The target, a flavin reductase like domain-containing protein from Pseudomonadota, offers a site made of largely nonpolar strands edged by loops. A binder has to cover those side chains closely while providing partners for the polar backbone groups it buries along with them. Every effect on binding described here, like every structure, comes from computational prediction, with no laboratory test behind it.

Target: MQVQNQNASQVDLRKFAGQFAAGVAVISTSDSNGKGTGVTMTAVLSLSLNPPLFLVSLANNSNTLDAINESGHFCINFLSDQQAEISNVFATKGEDKLKNVDFTHGLTGSPCIIGAVAHGECEVQQRYVAGDHTILIGRVVRTAIHGGNPLVYHSGKYVSLNQLEKAA

Starting design: SNFDEGDDPNLRQLLKDADDLFEKGEEAEQKARELGGGEGREYADLAMFEYANSAKFLQILAAAYAKDPEKAQKVAELFEYLFS

The binder is an 84-residue helical minibinder that meets the site with its first two helices. Each design is compared with its parent, the best design up to that point. Substitutions always refer to the binder.

## Design 1: N53H/Q59F

Owing to N53H/Q59F, the predicted complex weakens sharply. In the parent's second helix, N53 lies against target S46 and hydrogen-bonds to its backbone, while Q59 rests on target F20. The variant has no reliable pose. A histidine ring may not reproduce the amide's bond, but the phenylalanine could also be responsible.

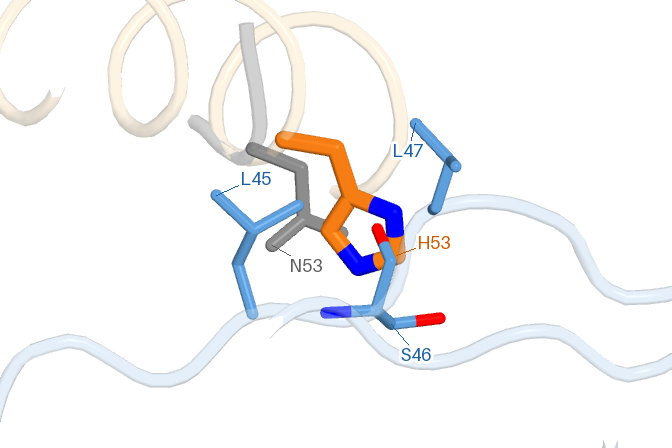
N53H laid onto the parent's pose near target L45, S46 and L47, with the old side chain gray, the new one orange and target residues blue. These views use one predicted model apiece and draw its polar contacts as dashes; the description keeps to bonds found in a majority of the models.

## Design 2: N53A/K56L

With N53A/K56L applied, predicted binding is greatly reduced. Binder K56 normally lays its carbon chain on target F20 and L45 and hydrogen-bonds to the backbone of T42 and V44. Neither alanine nor leucine can make side-chain hydrogen bonds, which may explain why the binder can no longer be placed with confidence.

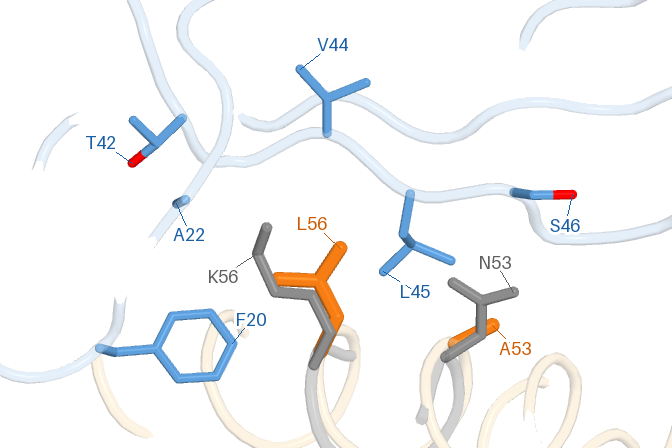
N53A/K56L laid onto the parent's pose, with target F20, T42, V44, L45 and S46.

## Design 3: F49W/A64M

Under the F49W/A64M variant, interaction with the target is expected to be strongly disfavoured. At opposite ends of the second helix's contact face, F49 covers target S46 and L49, and A64 sits against target A130 and H133. Both replacements are larger, so crowding is a plausible cause, though no dependable pose emerges to show it.

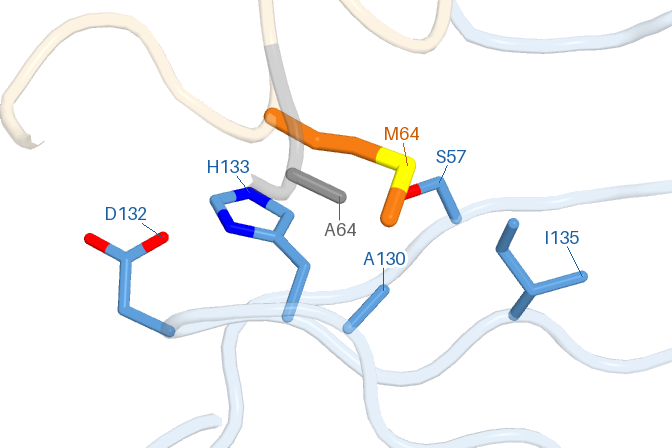
A64M beside target A130, D132 and H133.

## Design 4: N53D/K56W

The N53D/K56W pair severely compromises predicted affinity, leaving the binding mode uncertain. Aspartate keeps the shape of N53 but cannot donate a hydrogen bond, and tryptophan replaces the flexible, charged K56 with a rigid ring. Either could disrupt the bonds to the target backbone between T42 and S46.

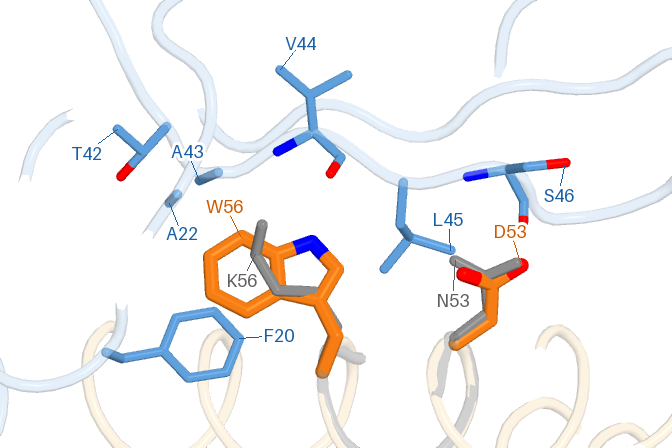
N53D/K56W laid onto the parent's pose, with target F20, T42, V44 and S46.

## Design 5: N10H/L61S

The computed effect of N10H/L61S on binding is strongly negative, and no convincing complex forms. In the first helix, N10 lies on target Y128 and bonds to the backbone of V129. Binder L61 only grazes target I135, but it may also support the helical bundle, so the loss cannot be assigned to one position.

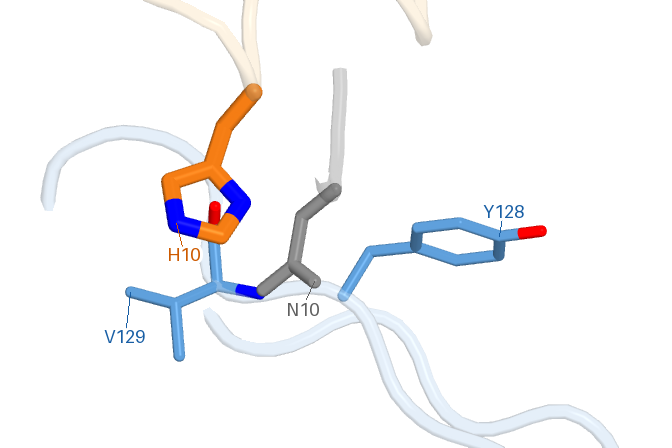
N10H next to target Y128 and V129.

## Design 6: F57L/A72S

Owing to F57L/A72S, the modelled complex strengthens. Binder F57 reaches target L45, L47 and L55, whereas leucine keeps only L45 and L55. Binder N53 now also meets target L45 and Q59 meets target A17, while A64 leaves target A130. The smaller side chain may let the helix settle better against the strands. Position 72, in the third helix, has no lasting target contact as either residue, though its contribution is not tested separately. This design becomes the parent.

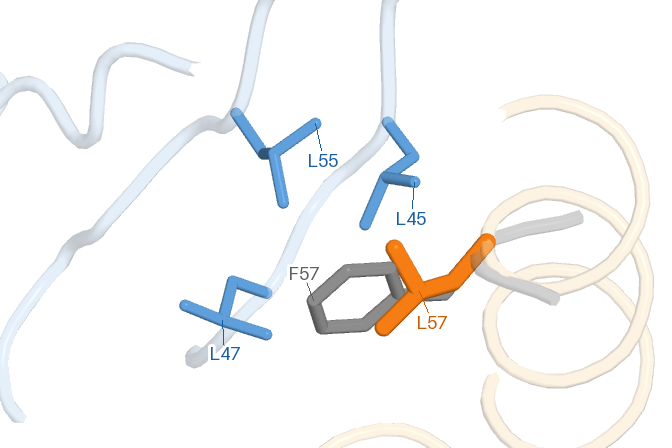
F57L among target L45, L47 and L55.

## Design 7: E27K/Q73K

With E27K/Q73K applied, binding is predicted to be maintained. Neither position engages the target consistently before or after, which probably explains why the added positive charge matters so little. The parent is kept.

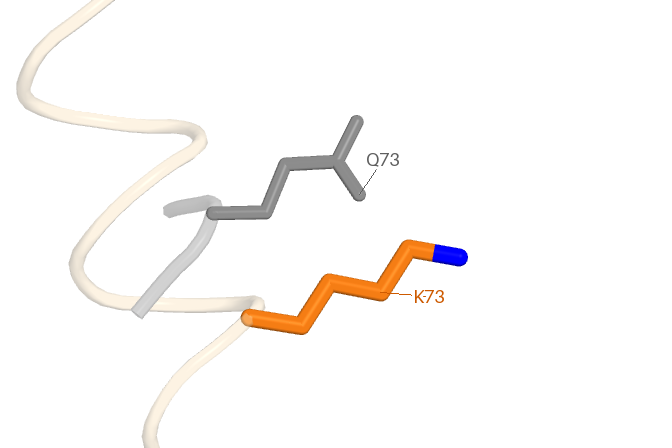
Q73K, with no target residue close enough to be drawn.

## Design 8: N53L/Y65F

Under the N53L/Y65F variant, modelled interaction with the target is heavily disfavoured, and the pose becomes unreliable. Leucine could cover target L45 and S46 as N53 does, but cannot bond to the S46 backbone. Phenylalanine keeps the ring that Y65 lays on target A130 and G131, removing only its hydroxyl. That milder change makes N53 the likelier cause, without proving it.

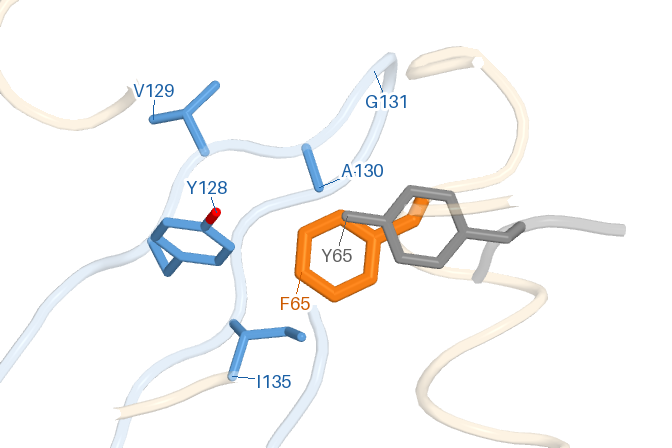
Y65F near target A130 and G131.

## Design 9: D17F/A62M

The D17F/A62M pair boosts predicted affinity. Binder D17 only brushes target L47, whereas phenylalanine packs against both L47 and Y128. An aromatic ring plausibly suits this nonpolar surface better than a carboxylate, which is costly to strip of water. Methionine gives up the contact A62 makes with target L13, and binder A64 regains target A130. The contacts point to F17, although the two substitutions are not separated. Both are carried into the new parent.

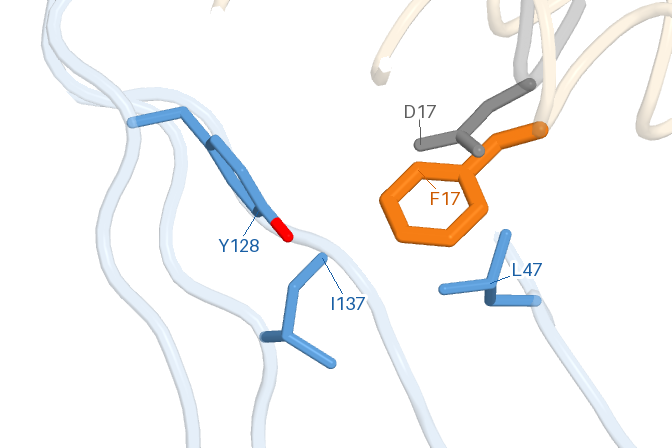
D17F with target L47, Y128 and I137.

## Design 10: L21Q/E50L

The predicted effect of L21Q/E50L on binding is negative. Glutamine exchanges the packing of binder L21 on target L47 for a hydrogen bond to that residue's backbone, while position 50 stays out of steady contact. Binder K56 recovers its bond to target V44, but N53 stops packing on target S46. The added bonds apparently do not repay the lost packing.

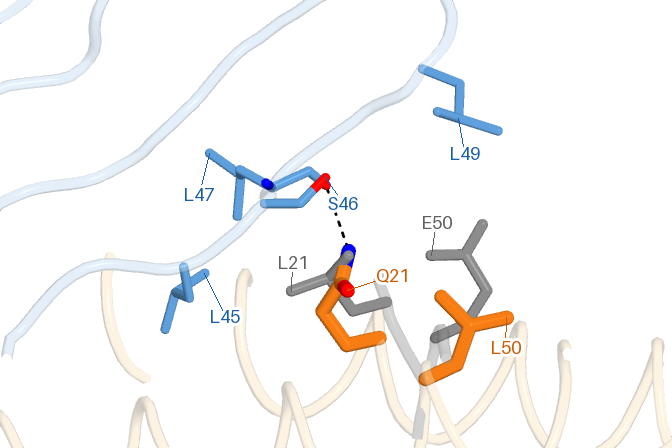
L21Q/E50L near target S46, L47 and L49.

## Design 11: L35N/E80N

After L35N/E80N, the computed complex stays about as strong as before. Position 35 has no stable contact in either form. Asparagine at 80 loses the contact E80 makes with target M1, suggesting that this peripheral touch is worth little. Neither substitution is kept.

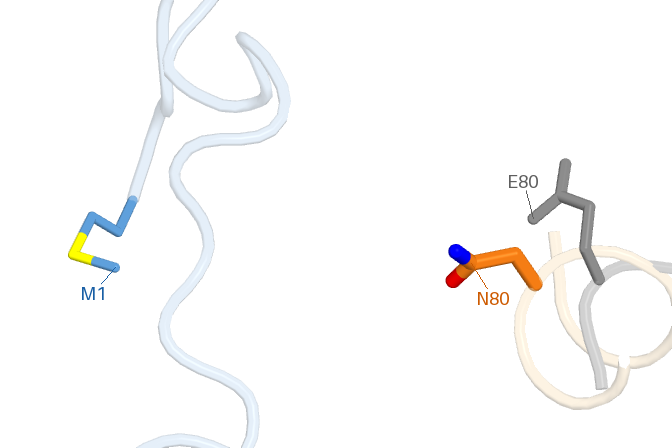
E80N near target M1.

## Design 12: L21N/L61Y

With L21N/L61Y applied, predicted binding is greatly reduced. Asparagine loses target L47, while tyrosine turns the glancing contact with target I135 into full packing. The pose shifts, removing the packing of binder F49 and N53 on target S46 and of K56 on target F20. The bulky tyrosine may displace the helix, or the loss at position 21 may loosen it.

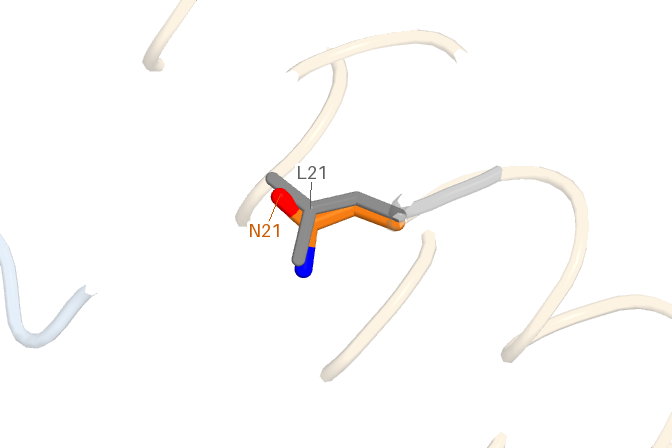
L21N, with the parent laid onto the new pose and no target residue close enough to be drawn.

## Design 13: M62D/P69L

Under the M62D/P69L variant, interaction with the target is expected to be essentially unaffected. Aspartate picks up target L13, which M62 does not hold, and leucine loses the contact between P69 and target Q6. Both positions seem tolerant, unless their effects cancel. The parent stands.

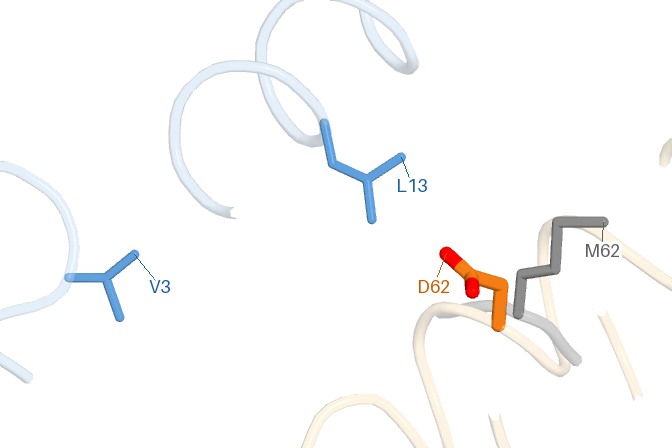
M62D with target V3 and L13.

## Design 14: L14I/A64G

The L14I/A64G pair compromises predicted affinity. Isoleucine keeps the contacts of binder L14 with target Y128 and I135. Glycine makes a backbone hydrogen bond with target D132 but loses the packing of A64 on A130 and H133. Taken with design 3, this suggests that the space suits a methyl group, though glycine and isoleucine may also make poorer helices.

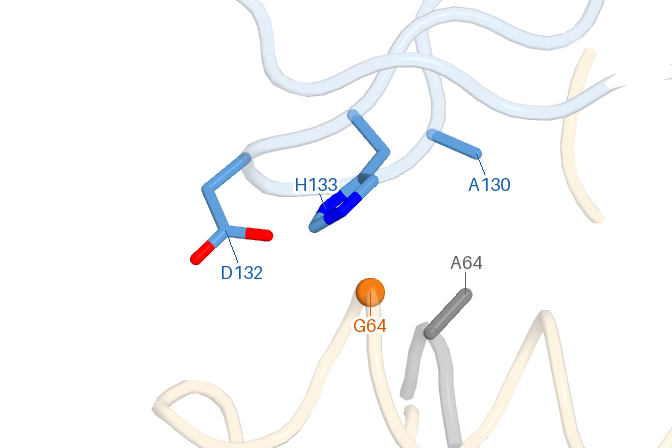
A64G beside target A130, D132 and H133.

## Design 15: F17I/I60V

The modelled effect of F17I/I60V on binding is negative. Where F17 packs on target L47 and Y128, isoleucine only skims them and I137. Valine at 60 still meets target A43, and binder F79 gains target F16. Losing the ring's broad coverage is the likelier explanation, but the shorter valine may contribute.

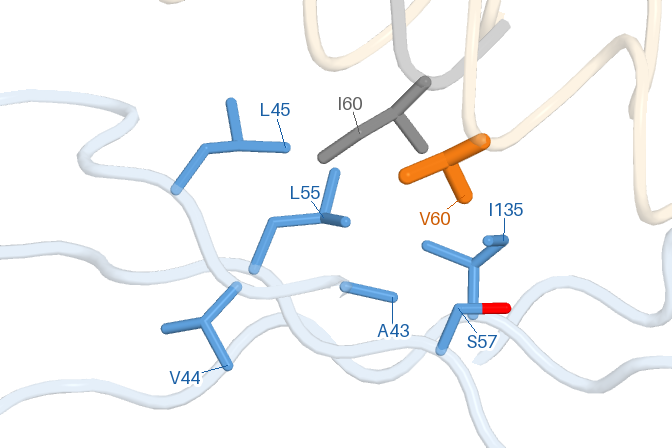
I60V with target A43, L45 and L55.

## Design 16: L21F/K56L

Owing to L21F/K56L, the predicted complex weakens. Phenylalanine at 21 keeps target L47 and adds L45. Leucine at 56 keeps target L45 but loses F20 and the bond to T42. Binder F49 and N53 also stop packing on target S46, and N53 on L45. The missing lysine may unseat this stretch, although the larger ring could too.

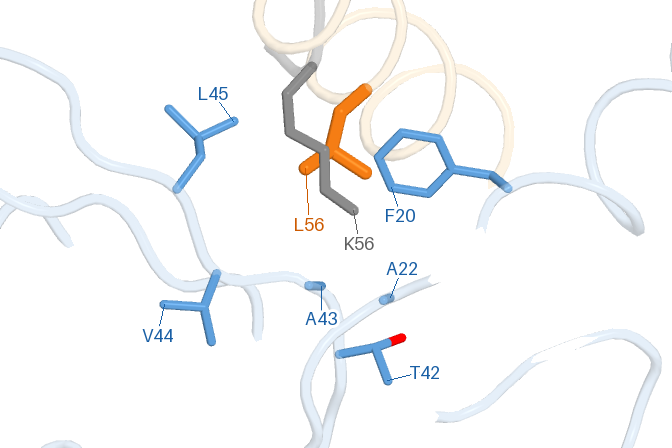
K56L with target F20, T42 and L45.

## What the target wants

The best design overall is design 9, which carries D17F/F57L/A62M/A72S. It is predicted to bind far better than the start, with a confidently modelled interface.

Final design: SNFDEGDDPNLRQLLKFADDLFEKGEEAEQKARELGGGEGREYADLAMFEYANSAKLLQILMAAYAKDPEKSQKVAELFEYLFS

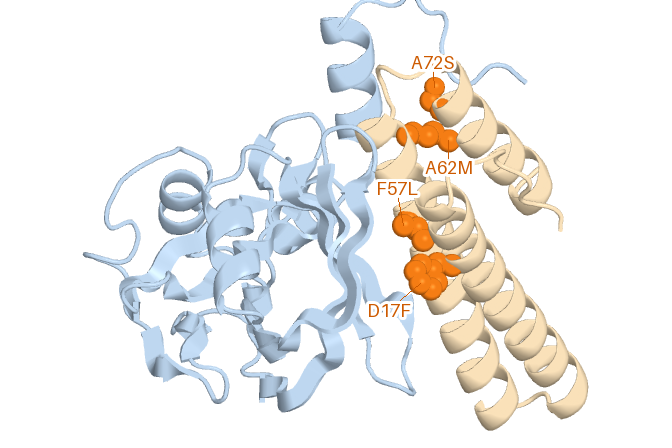
The whole final complex, with the target pale blue, the binder pale orange and side chains that differ from the start as orange spheres.

The predictions favor close nonpolar coverage of target L45, L47, L55, Y128 and I135. On the binder, that means an aromatic ring at 17 and leucines at 14, 21 and 57, supported by F49 on target L49, I60 on target A43, and a small A64 with Y65 at target A130.

They also favor keeping three polar binder residues that bond to the target backbone: N10 to V129, N53 to S46 and K56 to T42. Every design that replaces one fares worse, although always alongside a second substitution.

The changes to avoid, on the same paired evidence, are polar residues at 21, serine or tyrosine at 61, and methionine or glycine at 64. Binder positions 27, 35, 62, 69, 73 and 80 appear to tolerate change.